Variants of a minibinder against a decarboxylase

A tryptophan on a helix marks this site on 2-oxo-4-hydroxy-4-carboxy-5-ureidoimidazoline decarboxylase. It belongs to a nonpolar patch bordered by glutamates and arginines. All structures and binding outcomes described here are computational estimates, and none has been measured.

The target sequence is: MTLDEFNLAPPETAAAMLLACAAIPEWSWDIIAARPFASADSLIEYAGALALRWRAKQVSNALARHPRIGERPVGHGADAGHSRREQSAVDPADARLAADLLEGNRRYEQRFGQVFLIHAAGRGGHDILARLRQRLEHSPEQEQRETALQLRKIALSRLQQELAPC

The starting binder, 87 residues long, is: MDIQIAPDARLTGTYYRRRNDDADDPDLRFRIIAVVRLFRGDRVSEFEDEFAALGESDAAIRERADFFIFLAGALFIQDYLRDLARQ

Predicted starting complex, target first:
Amino acid sequence: MTLDEFNLAPPETAAAMLLACAAIPEWSWDIIAARPFASADSLIEYAGALALRWRAKQVSNALARHPRIGERPVGHGADAGHSRREQSAVDPADARLAADLLEGNRRYEQRFGQVFLIHAAGRGGHDILARLRQRLEHSPEQEQRETALQLRKIALSRLQQELAPC
Amino acid sequence: MDIQIAPDARLTGTYYRRRNDDADDPDLRFRIIAVVRLFRGDRVSEFEDEFAALGESDAAIRERADFFIFLAGALFIQDYLRDLARQ
């Protein structure tokens, strides 16, 4: 979707794209209400500024819809397409890495009561595993802040992909 | 909103005012709570969020709440369809 198409889209159409970036309806409403945007950069900056103010409950709701690292996304919507691209750094044939990620995810969810979320662009699977193990040592408050930061990074990366150059 | 989306799946959405006298910010003292629920057999999934309503007209509050309920409901329908695809 181009910027011009986004600016002119019916609110329901614009919202569907934004929800595929982050499943936070209030965030999508606030962005739609600020249309039109003069440039893709101004849209992304505005969306990012709003994302810095996401409340813990908004983040928690969005996390309930995220697949675990190493879990195969299913479906054919924009959300599943984003998830498949984001999983590309994890080699499914590396059985030891997959097992370690599965165990790490289990420990993380047991400790924090949420899925482990990380913006994986530019990271290898072993780096992701190292980060998962580091974050297991966080306090609940530190981990809540880190999770919100990662969700913001994922959402803005997805938004950039949805806004085609032309 | 109250929709039977399948024999085993019902989707509801509503909103109401809540006052929080403990809030430091006056805008946070008057909140609209929007709640969307997906019932699947004996399981209930819930999406709840809130927004400030101080100084907003009743029409503006309704418009925002209805849009939120619509979007959260769409997320739950998507979840239901995804679960069917896994089976």

Helix 1 of the binder lies across the target's W29, A15, L19 and P25, while strand 4 runs past its R55, Q58 and N61. Each variant is made from and compared with the reference, the best design so far, which at first is the starting binder.

What does F70→R do in helix 1? Predicted binding is essentially unchanged. The phenylalanine rests against the target's E12, whereas the arginine finds no stable partner despite its complementary charge. Binder F67 also loses contact with target A15 and I32. The reference keeps F70.

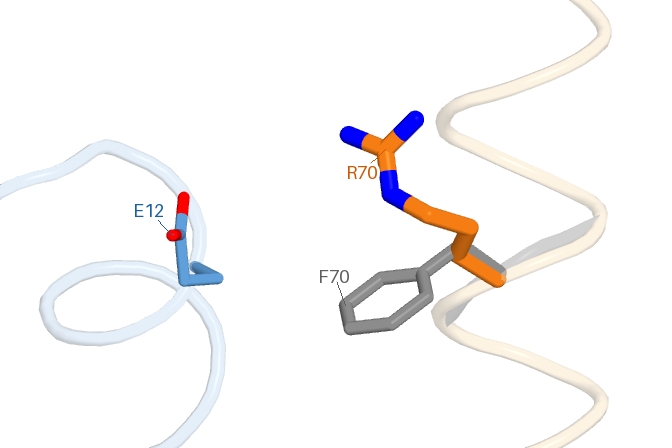
F70→R beside target E12, with the old side chain in gray, the new one in orange and target residues in blue. These views use one predicted model apiece and draw its polar contacts as dashes; the text goes by what most predictions agree on, which may be fewer bonds.

How does the binder respond to L75→V, further along that helix? Predicted affinity falls. The leucine nestles against target L19, A23, P25 and R65, with a backbone hydrogen bond to R65, and the variant cannot be placed reliably on the target. Valine is shorter and less suited to helices, so it may fill this space poorly.

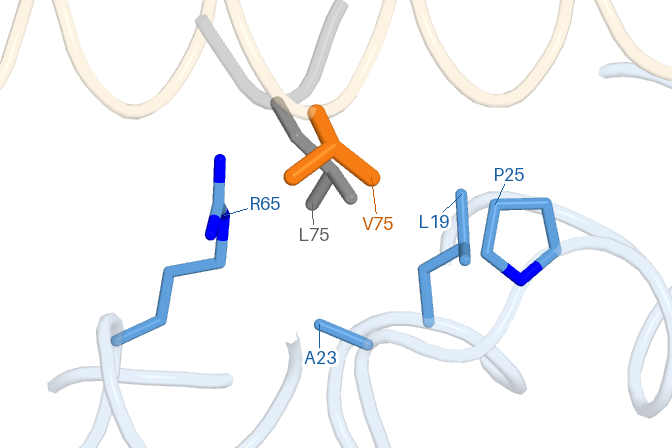
L75→V among target L19, A23, P25 and R65.

What if D79→N removes a charge from helix 1? This mutation is predicted to weaken binding. The binder's aspartate forms a salt bridge with target R65, and with asparagine the binding mode becomes uncertain. The two side chains are similar in size, which suggests that the charge is what matters.

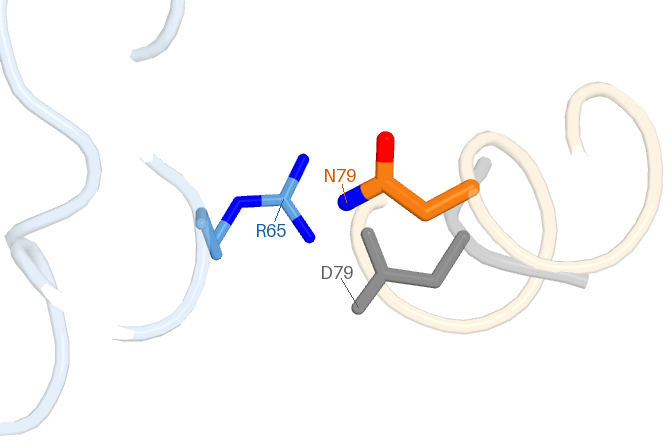
Binder D79→N near target R65, overlaid on the reference pose.

What comes of pairing E50→W in strand 4 with F68→Y in helix 1? Predicted affinity stays about level. The tryptophan keeps the backbone hydrogen bond to target R55 and leans on that residue, while the tyrosine touches target E26 as well as P25. Binder E48, however, loses its backbone hydrogen bond to target N61. Gains and losses may cancel, and neither mutation is kept.

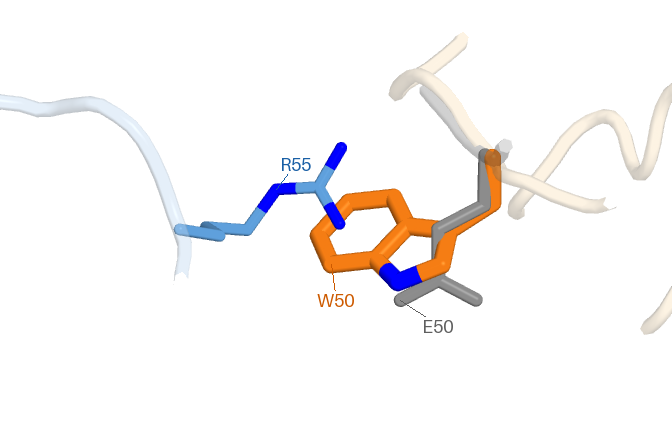
E50→W next to target R55.

How does an aromatic ring fare in L75→Y? Predicted binding is reduced, and no dependable model of the complex emerges. The space that leucine occupies among target L19, A23, P25 and R65 may not accommodate a bigger, stiffer side chain with a polar tip.

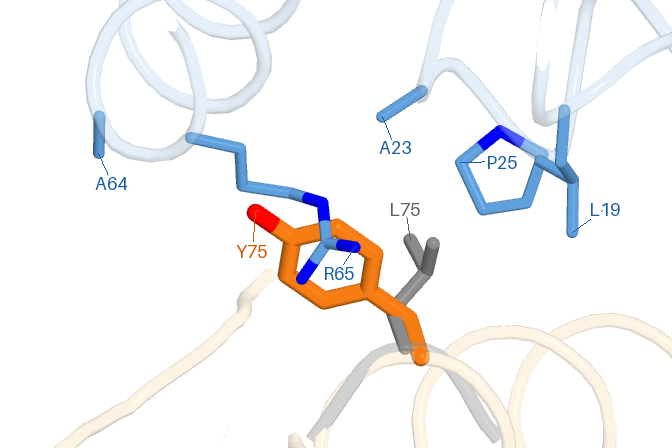
L75→Y overlaid on the reference pose, with target L19, A23, P25, A64 and R65.

Does F70→K make a difference? It leaves predicted binding about the same. The lysine forms a salt bridge with target E12, and binder F47 gains contact with target R65, but binder L75 and Q78 lose their hydrogen bonds to that arginine. A new charge pair need not improve the interface as a whole, and the reference stands.

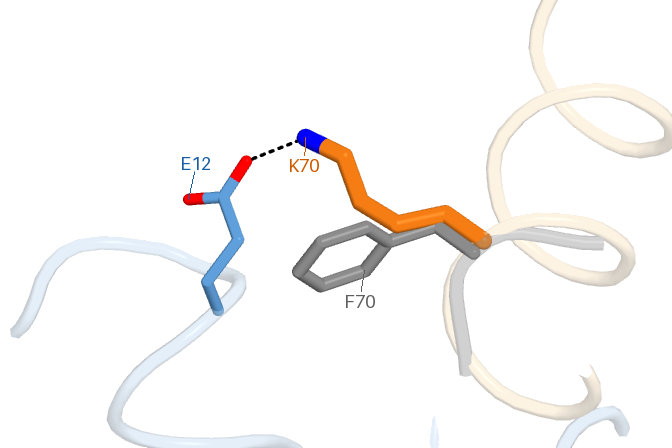
F70→K beside target E12.

What happens with L71→R, in the middle of helix 1's contact face? It is predicted to diminish binding. The leucine sits on target A15, L19 and P25, all nonpolar. The variant's placement is unresolved, but the likely cost is burying a charge where nothing can pair with it.

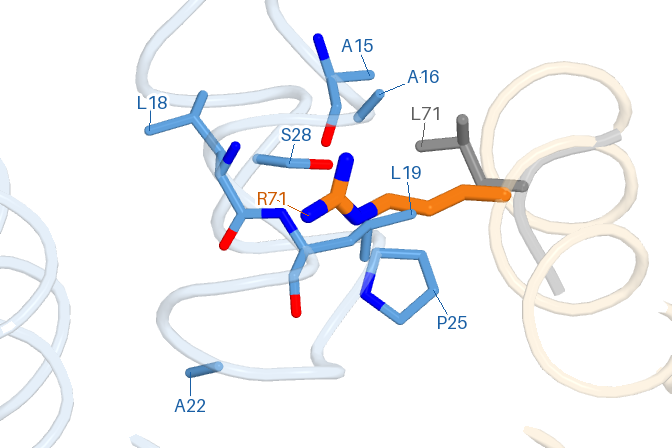
L71→R overlaid on the reference pose, amid target A15, A16, L18, L19, A22, P25 and S28.

And R31→K, in strand 3? Predicted affinity hardly moves. The binder's arginine lies near the equally positive target R55, whereas the lysine has no lasting contact. Any relief from repulsion may be offset by the loss of binder E48's backbone hydrogen bond to target N61. R31 stays.

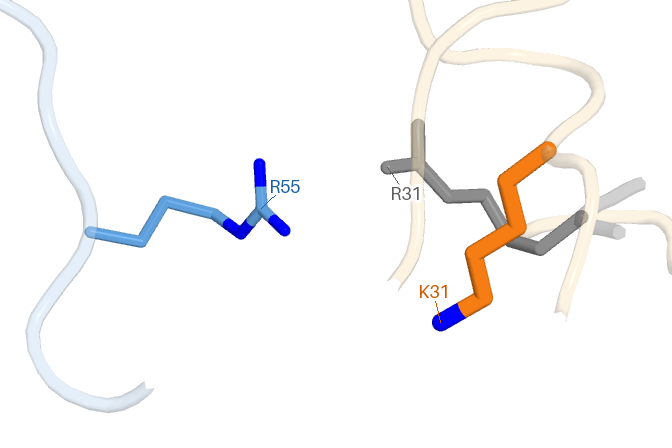
R31→K near target R55.

What is the effect of A34→Y, also in strand 3? Predicted affinity rises sharply, and this variant becomes the reference. The alanine has no consistent contact with the target, and the tyrosine only grazes its P25. Elsewhere, binder F68 now reaches target E26 and W29. Like-charge pairings of binder R31 with target R55 and binder D49 with target E26 disappear, as does D49's hydrogen bond to target Q58. The tyrosine's own contact hardly explains so large a gain, so it may act indirectly, by bracing neighbouring side chains against the target.

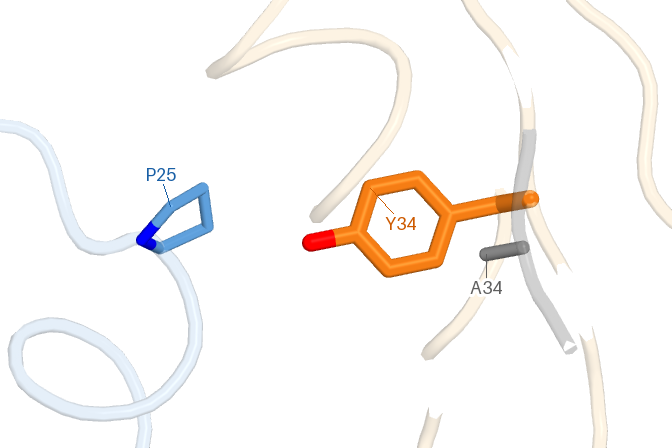
A34→Y near target P25.

How do E50→S and F70→R perform together? They are predicted to strengthen binding, and both enter the reference. The glutamate, which by now only brushes target E26 and R55, gives way to a serine with a backbone hydrogen bond to R55. The arginine replaces the phenylalanine's packing against target E12 with a salt bridge, and binder F67 also meets E12, although binder R31 is again close to R55. F70→R alone was neutral in the starting binder, but the background has changed, so neither mutation can be given the credit separately.

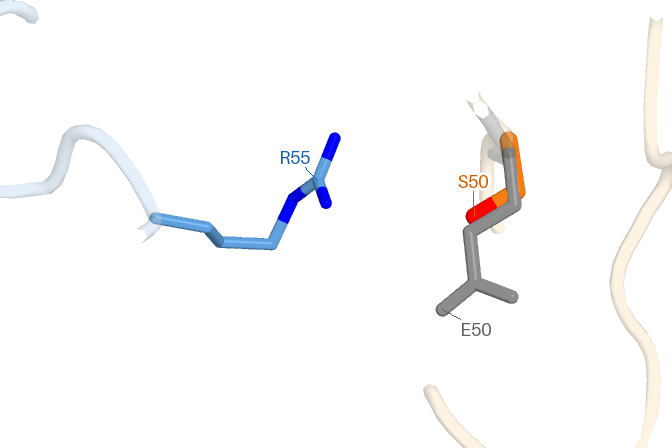
E50→S next to target R55.

What about two aromatic mutations in helix 1, R64→F and L75→Y? Predicted binding is greatly reduced, with no trustworthy arrangement of the two proteins. In the reference, binder R64 forms a salt bridge with target E26 and lies against W29, while L75 contacts target L19, A23 and R65. Phenylalanine cannot make that salt bridge, and L75→Y was unfavorable alone, so both may contribute.

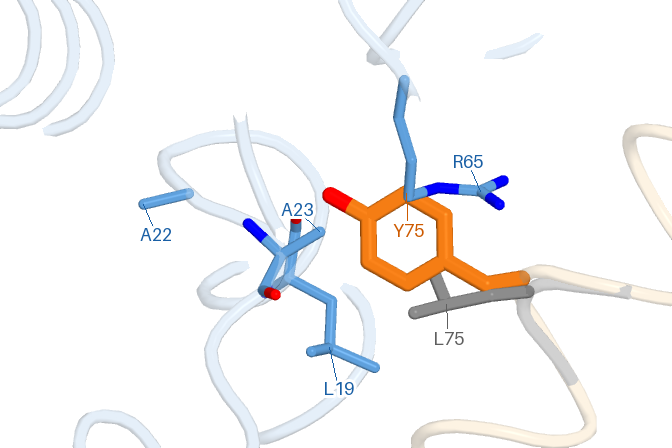
L75→Y overlaid on the reference pose, with target L19, A22, A23 and R65.

Where does combining F68→R with L75→W lead? Predicted affinity falls steeply, and the variant has no clear docking position. Binder F68 covers target P25, E26 and W29. Arginine might pair with E26 but gives up the aromatic ring, and tryptophan is probably too bulky for the leucine's place. The two effects cannot be separated here.

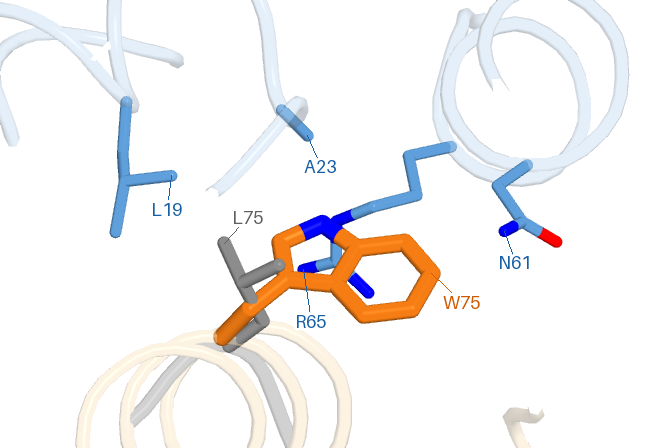
L75→W overlaid on the reference pose, with target L19, A23, N61 and R65.

What does the added hydroxyl of F47→Y do in strand 4? It is predicted to weaken binding, so F47 stays. Either ring lies against target P25 and N61, and these contacts do not explain the difference. The variant does lose the salt bridge between binder R64 and target E26, perhaps through a small shift in how the binder sits.

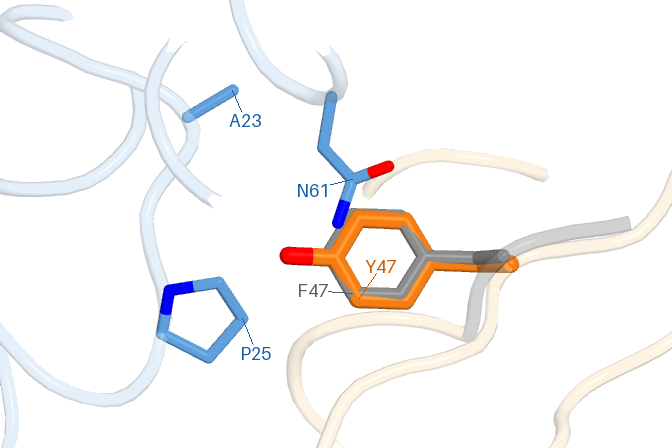
F47→Y among target A23, P25 and N61.

How does R64→V fare on its own? Predicted binding drops markedly, and the modelled complex is unreliable. Valine can neither pair with target E26 nor offer a long side chain to W29, and it is a poorer helix former. Arginine seems valuable because it supplies charge and packing at once.

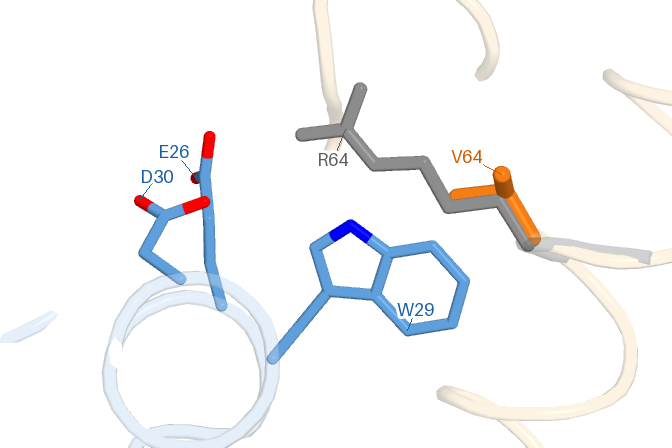
R64→V overlaid on the reference pose, with target E26, W29 and D30.

What follows from F76→L in helix 1? It is predicted to boost binding and is carried into the reference. Both side chains make only glancing contact with target R65. Binder R82 is no longer close to that like charge, which may help, but binder L75 loses its backbone hydrogen bond to R65 and F67 its contact with target E12. The contacts offer no clear explanation.

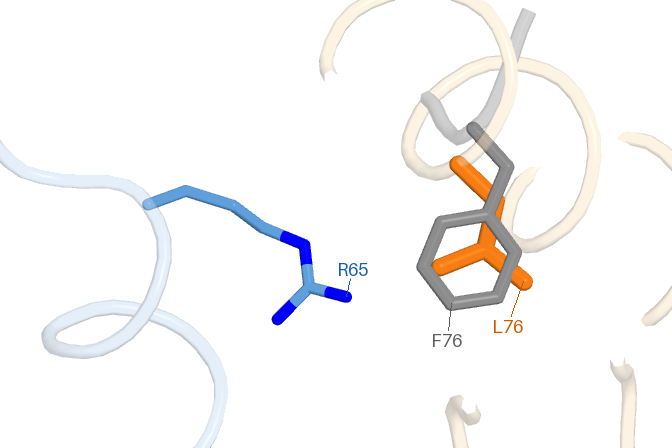
F76→L near target R65.

The best design overall carries A34→Y, E50→S, F70→R and F76→L, and its predicted binding is much stronger than that of the starting binder. Its sequence is: MDIQIAPDARLTGTYYRRRNDDADDPDLRFRIIYVVRLFRGDRVSEFEDSFAALGESDAAIRERADFFIRLAGALLIQDYLRDLARQ

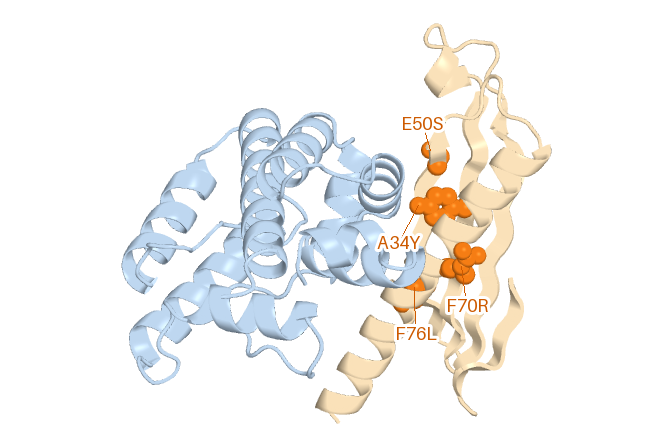
The final complex, with the target in pale blue, the binder in pale orange and the side chains that differ from the start as orange spheres.

What, then, does this target want from a binder? The predictions favor a nonpolar helix face, with binder F67 and F68 against target W29, and binder L71 and L75 around target L19. Leucine suits position 75 better than the smaller valine or the larger tyrosine. Complementary charges flank this core, notably binder R64 opposite target E26 and binder D79 opposite target R65. Strand 4 adds F47 against target P25 and N61, along with backbone hydrogen bonds to target N61 and R55.

At the fringe of the interface, the predictions favor tyrosine at binder position 34 and leucine at 76. Positions 50 and 70 tolerate several side chains, with serine and arginine preferred as a pair. They argue against a charge at 71, an aromatic ring at 75, a hydroxyl on the ring at 47, and giving up the salt bridges made by binder R64 and D79.